# Tuning a minibinder against a META domain protein

The target was a META domain-containing protein from Rhodobacterales, and the starting design was a 63-residue minibinder.

Target sequence: MPMRALIALLLISGCMRDETVSAYGAADVTWRLQELNGTAVSAPMTLEFLEGGALRGDAPCNQFNGLNTAPYPWFEVTQLILTERACPNLGAEVEFLSALQSMQQSEIAGATLILRHEDGREMVFSAGD

Starting binder: QNIVIEDDGLTFYFRYNEDYGLYFLTVEYEKDGKTRSLTMMDKKEITDDDYELMKKLAKELSK

Co-folded model of the target and the binder:
């Protein structure tokens, strides 16, 4: 009992265990968007996964921050915040960020990250390091 | 932008984009004599906690 109680206390201290996609190979990578819903993209758009379920990246005009705390292979972005408004046309930016907001699953396959919606929409990222 | 609120020296813009099904909250603040903004977007309605977070962040950025 005392050894199990000690282990339980240590596990409580480790309740910040990362179960998100970042623990499954997504962390420490700059993910570069290659395809949005089957269409190749030409503008650089990126995604990075940080500690505590934080994420950040570059949209076409602005940088963004958000959270994904859903356990892998699930995915759910919340609190998506643009730090500055700098773009004369926000259409492409909203398209990228709305797609990101809508995705429900993630898959890591080597240097590829795929985000998926239940209706078949996808975002395909490649590792950019 | 559908609703505009002024609060504590800041201006908040709330809108809903039907094409994407997204709620937006933009807060404008002053920094170095220029108006800047911070925008949150979400699938769900902006909560009171989200509003307070955006107000806090805008105040910190305005310093």
């Amino acid at each position: 009992m005392p050894m199990r109680a000690l282990i339980a206390l240590l596990l409580i201290s480790g309740c910040m265990r990362d179960e998100t996609v970042s623990a499954y190979g997504a962390a420490d990578v700059t993910w570069r968007l290659q395809e949005l819903n089957g269409t190749a993209v030409s503008a650089p758009m990126t995604l990075e996964f940080l500690e505590g379920g934080a994420l950040r990246g570059d949209a076409p005009c602005n940088q963004f921050n958000g959270l994904n705390t859903a356990p892998y292979p699930w995915f759910e972005v919340t609190q998506l915040i643009l730090t500055e408004r700098a773009c004369p046309n926000l259409g492409a930016e909203v398209e990228f960020l709305s797609a990101l907001q809508s995705m429900q699953q993630s898959e890591i396959a080597g240097a590829t990250l795929i985000l998926r919606h239940e209706d078949g929409r996808e975002m395909v990222f490649s590792a950019g390091d | 932008q559908n609703i505009v609120i002024e609060d504590d020296g800041l201006t908040f813009y709330f809108r809903y984009n039907e094409d994407y099904g997204l709620y937006f909250l933009t807060v404008e603040y002053e920094k170095d004599g220029k108006t800047r903004s911070l925008t949150m977007m979400d699938k769900k309605e902006i909560t009171d906690d989200d509003y307070e977070l955006m107000k806090k962040l805008a105040k910190e950025l305005s310093k």

Every structure and outcome here is a computational prediction, untested by experiment.

The binder laid its fourth strand alongside a target strand, with backbone hydrogen bonds joining binder Thr39 to target Leu82 and binder Met41 to target Leu80. Binder Leu38, Met40 and Met54 rested against the target's Ile81 and Thr83. Nearby, binder Tyr20, Leu22, Phe24 and Lys43 met a helical stretch of the target running from Val94 to Gln101.

Each variant carried one substitution in the parent sequence, meaning the best design up to that point, and was compared with it.

## 1. Asparagine in place of Thr39

Binder Thr39 paired with the backbone of target Leu82 and also lay against that residue. With asparagine there, predicted binding was much weaker, and no reliable bound arrangement emerged. Threonine branches at its beta carbon, a shape that favors strands, so the swap may have unsettled the pairing.

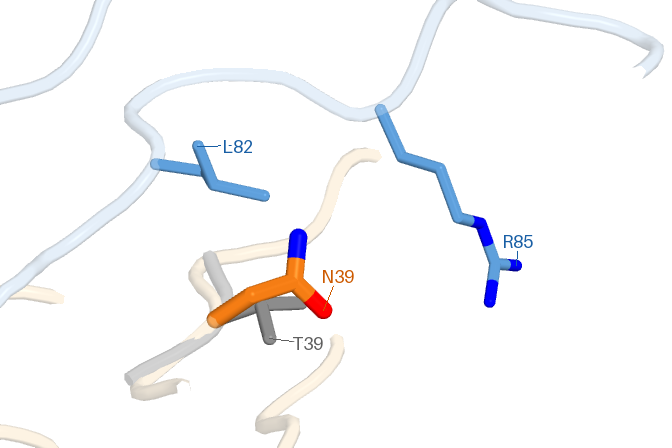
Asparagine in place of Thr39, overlaid on the parent's pose near target Leu82 and Arg85, with the old side chain gray, the new one orange and target residues blue. Here and below, any dashes link polar atoms that lie close in one sampled model; the description keeps to bonds found in a majority of the models.

## 2. Asparagine in place of Lys43

From a binder loop, Lys43 leaned on target Gln101 and hydrogen-bonded to its backbone. Predicted binding became stronger, making this variant the parent sequence. Asn43 only grazed target Gln101 and Ser102, while binder Leu53 gained contact with target Gln79. A shorter, neutral residue may have let the binder settle differently.

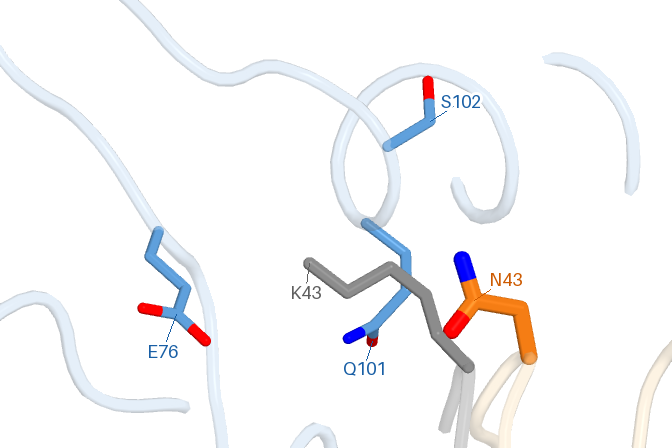
Asparagine in place of Lys43, with target Glu76, Gln101 and Ser102.

## 3. Asparagine in place of Glu52

Glu52, in the binder's helix, had no consistent contact with the target. The substitution left predicted binding about the same and was not kept. Asparagine made no lasting contact either, suggesting that this charge mattered little to the interface.

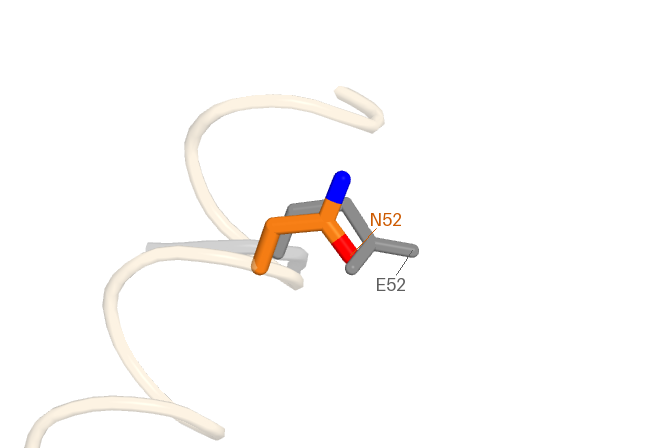
Asparagine in place of Glu52, with no target residue near enough to draw.

## 4. Leucine in place of Met40

Met40 extended from the binder's pairing strand onto target Ile81. Predicted binding hardly moved, so methionine stayed. Leucine covered the same isoleucine, and either hydrophobic side chain seemed adequate for the job.

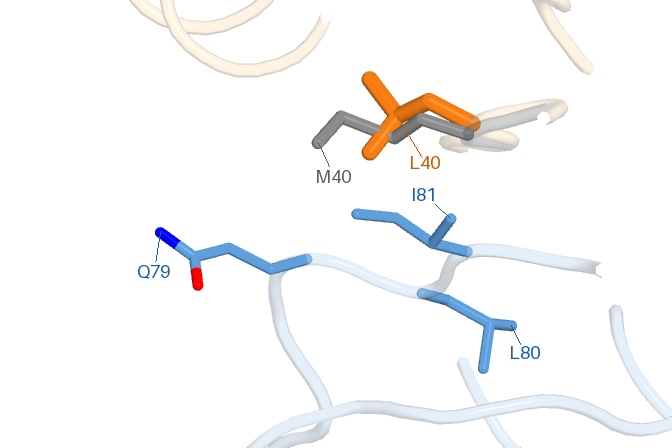
Leucine in place of Met40, beside target Gln79, Leu80 and Ile81.

## 5. Phenylalanine in place of Met41

Besides its backbone bond to target Leu80, binder Met41 nestled against target Leu80, Leu82 and Leu97. Phenylalanine made predicted binding much weaker and was dropped. It kept all those contacts, so they do not explain the loss. Possibly a rigid ring fitted among the leucines less comfortably than a flexible chain.

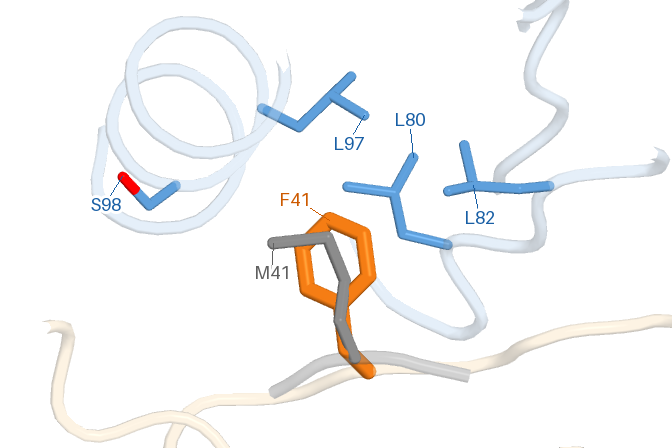
Phenylalanine in place of Met41, among target Leu80, Leu82, Leu97 and Ser98.

## 6. Glutamine in place of Leu53

In the parent sequence, Leu53 of the binder's helix rested on target Gln79. Predicted binding was weaker with glutamine, and leucine was retained. Gln53 did form a hydrogen bond to Gln79, but such bonds compete with water, and this one may not have repaid the lost nonpolar contact.

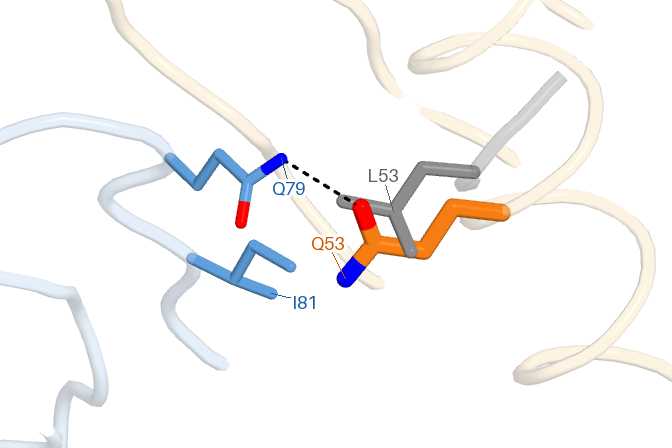
Glutamine in place of Leu53, near target Gln79 and Ile81.

## 7. Valine in place of Thr39

This variant returned to the threonine paired with target Leu82. There was no real change in predicted binding, and the parent sequence stood. Valine preserved the backbone bond and side-chain contact with Leu82 and also reached target Glu84. It resembles threonine in shape but lacks the hydroxyl, which therefore appeared dispensable.

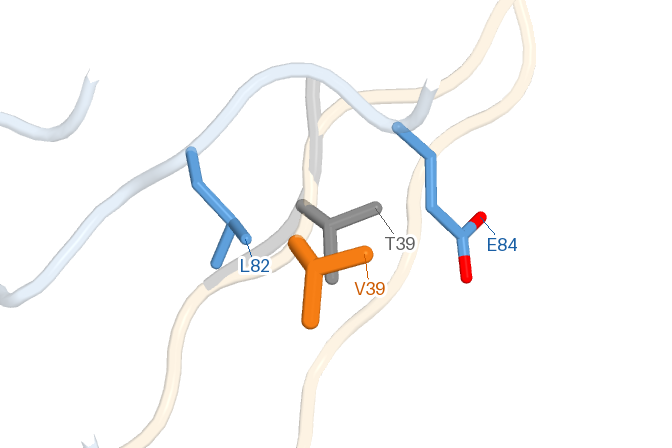
Valine in place of Thr39, with target Leu82 and Glu84.

## 8. Valine in place of Met54

Met54 reached from the binder's helix to target Ile81. The substitution weakened predicted binding and was set aside. Valine had no stable contact with the target, although binder Met40 picked up target Gln79. The shorter side chain probably could not span the gap to Ile81.

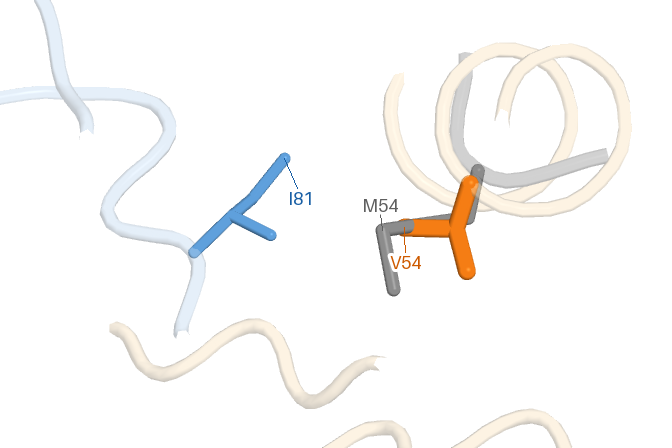
Valine in place of Met54, shown with target Ile81.

## 9. Asparagine in place of Asp42

Asp42, at the end of the binder's pairing strand, hydrogen-bonded to target Gln101. Predicted binding came out about level, so aspartate remained. Asn42 merely brushed Gln101, but binder Asn43 gained a bond to that residue's backbone and binder Tyr20 gained contact with target Glu95. These shifts may have offset one another.

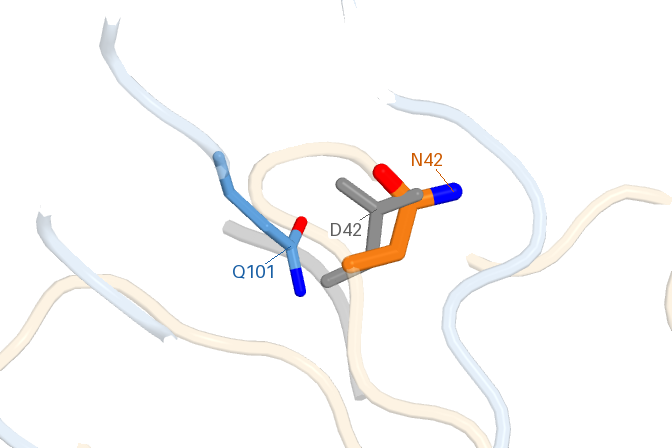
Asparagine in place of Asp42, next to target Gln101.

## 10. Threonine in place of Met41

Here the change again fell on the methionine lying against target Leu80, Leu82 and Leu97. Predicted binding was far weaker, and the variant was discarded. It could not be placed on the target with confidence. Threonine suits strands, but was probably too short and polar for this leucine patch.

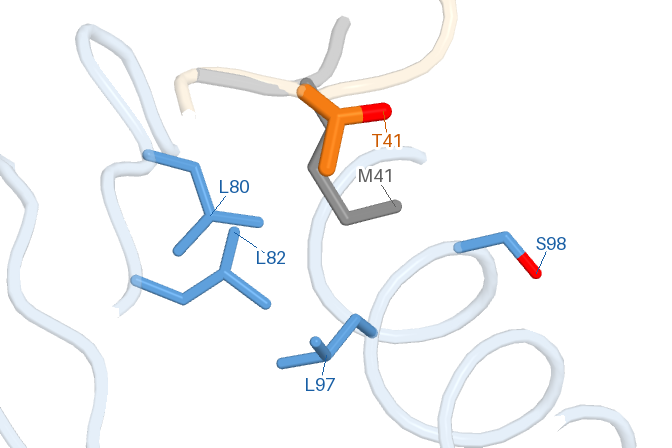
Threonine in place of Met41, overlaid on the parent's pose with target Leu80, Leu82, Leu97 and Ser98.

## 11. Isoleucine in place of Thr39

The binder's Thr39 still sat opposite target Leu82, bonded backbone to backbone. Isoleucine left predicted binding essentially unchanged and was not adopted. Like valine, it maintained the pairing and touched target Leu82 and Glu84. Beta branching again seemed sufficient, with no evident reward for extra bulk.

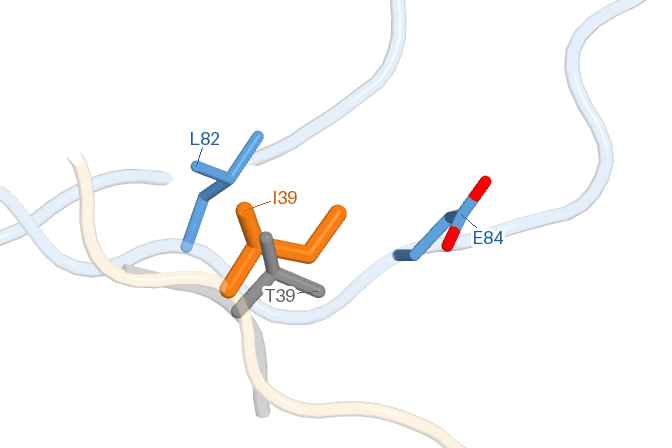
Isoleucine in place of Thr39, with target Leu82 and Glu84.

## 12. Histidine in place of Leu22

Leu22, on the binder's third strand, lay against Ser98 in the target's helix. Predicted binding was similar with histidine, and the parent sequence carried on. His22 stayed on Ser98 and added a hydrogen bond to target Gln101. This fairly polar surface apparently did not require a greasy partner.

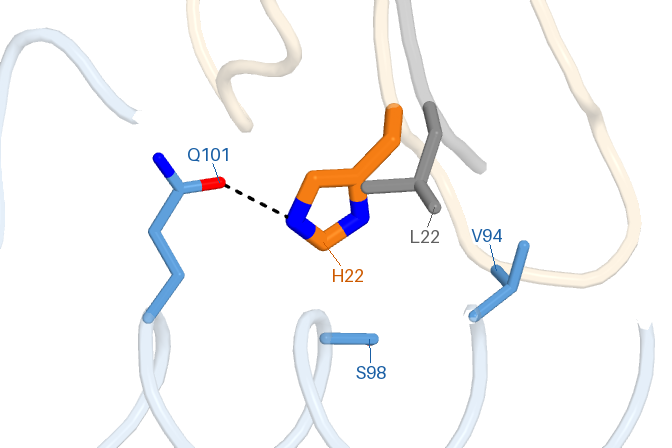
Histidine in place of Leu22, facing target Val94, Ser98 and Gln101.

## 13. Glutamate in place of Thr39

Once more the substitution replaced the threonine that paired with and touched target Leu82. Much weaker predicted binding ruled this variant out, and its position on the target was uncertain. Glutamate, like asparagine, is polar and lacks a beta branch. It may have suited both the strand and the neighboring leucine poorly.

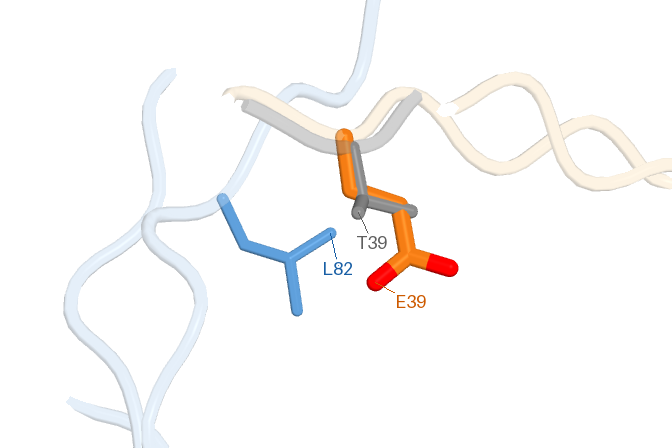
Glutamate in place of Thr39, overlaid on the parent's pose beside target Leu82.

## 14. Leucine in place of Lys44

Binder Lys44, a loop residue, made only glancing contact with target Glu76. With leucine, predicted binding was far weaker, so lysine stayed. No dependable complex was obtained, which so slight a contact hardly explains. Lysine may have offered longer-range attraction to the glutamate or supported the loop's shape.

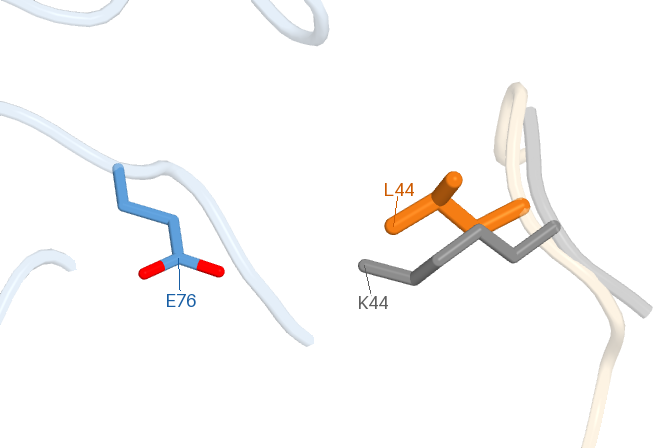
Leucine in place of Lys44, overlaid on the parent's pose near target Glu76.

## 15. Glutamate in place of Leu22

This substitution revisited the binder leucine resting on target Ser98. It gave stronger predicted binding and was carried forward alongside Asn43. Glu22 kept the contact and added a hydrogen bond to Ser98, while binder Met41 traded its side-chain contact with target Leu80 for one with Ser98. A carboxylate is a good acceptor for a serine hydroxyl, which may explain why it helped where histidine had not.

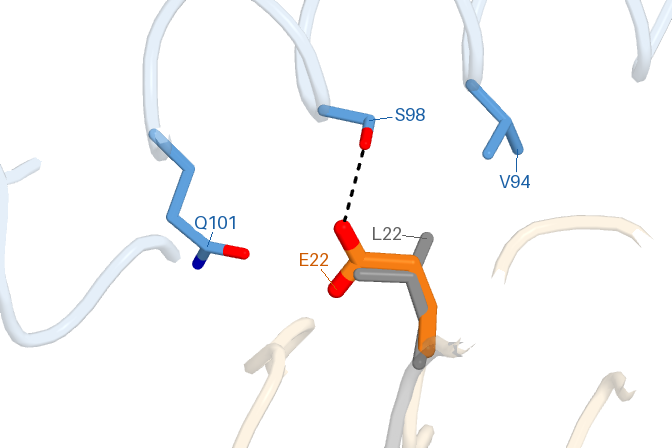
Glutamate in place of Leu22, facing target Val94, Ser98 and Gln101.

## 16. Lysine in place of Asn43

In the new parent sequence, the backbone of binder Asn43 hydrogen-bonded to target Gln101. Restoring the original lysine made predicted binding much weaker, and asparagine was kept. The variant had no well-defined binding position. This agreed in direction with variant 2, but the starting design had docked with lysine, so its cost may have depended on having Glu22 present.

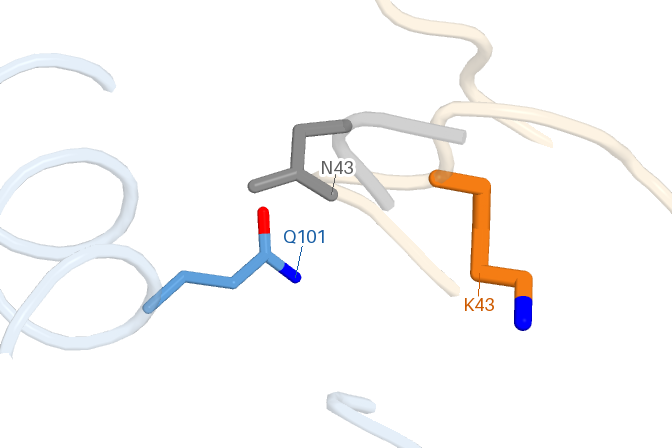
Lysine in place of Asn43, overlaid on the parent's pose near target Gln101.

## 17. Serine in place of Asp42

By this point, binder Asp42 scarcely reached target Gln101. Serine strengthened predicted binding and joined the parent sequence. Ser42 lay against target Gln79, which binder Met40 also gained and binder Leu53 lost. Binder Asn43 formed a backbone bond with target Thr78, and binder Tyr20 gained target Ser98. Since neutral asparagine had not helped in an earlier parent, serine's small size may have been what let the pairing extend.

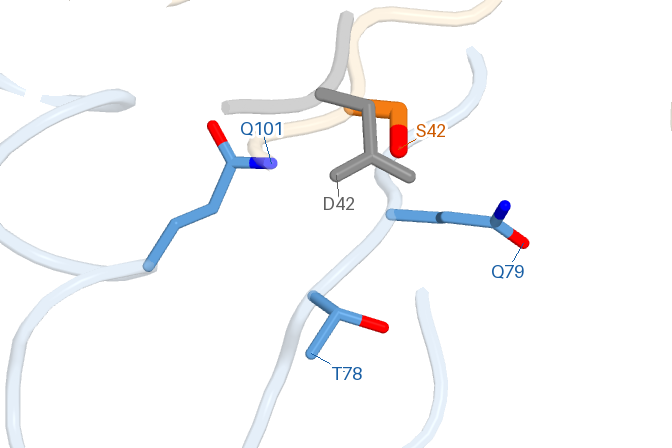
Serine in place of Asp42, with target Thr78, Gln79 and Gln101.

## What this target wants from a binder

The best design was variant 17, combining Glu22, Ser42 and Asn43. Its predicted binding was much stronger than that of the starting design, and its interface was modelled with confidence.

Final binder: QNIVIEDDGLTFYFRYNEDYGEYFLTVEYEKDGKTRSLTMMSNKEITDDDYELMKKLAKELSK

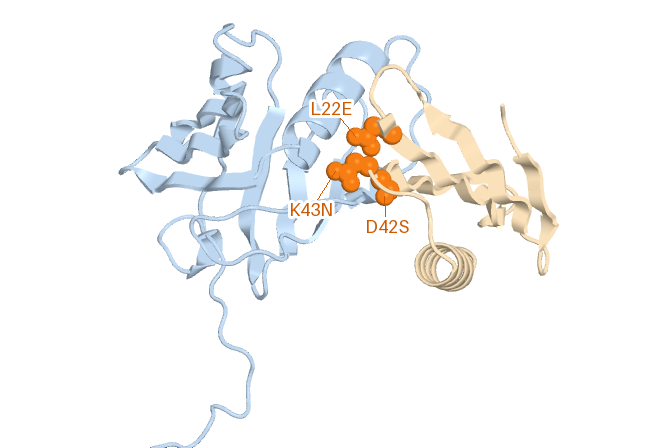
The final complex, with the target pale blue, the binder pale orange and side chains that differ from the start as orange spheres.

Above all, the predictions favored pairing along the target's strand. In the final design, the backbones of binder Ser37, Thr39, Met41 and Asn43 bonded to those of target Glu84, Leu82, Leu80 and Thr78, respectively. Binder position 39 did best with beta-branched threonine, valine or isoleucine. Position 41 favored flexible, hydrophobic methionine, which ended up against target Val94, Leu97 and Ser98.

Target Ile81 was covered by hydrophobic binder residues: Leu38, methionine or leucine at 40, and the long side chain of Met54. On the target's helix, binder Tyr20 spanned Val94, Glu95 and Ser98, and glutamate at 22 supplied a hydrogen bond to Ser98. Where the binder's strand ran into a loop, the predictions preferred compact, neutral Ser42 and Asn43, followed by Lys44.

They argued against asparagine or glutamate at binder position 39, phenylalanine or threonine at 41, lysine at 43, leucine at 44, glutamine at 53 and valine at 54. As His22 and Gln53 showed, a new hydrogen bond alone did not ensure stronger predicted binding.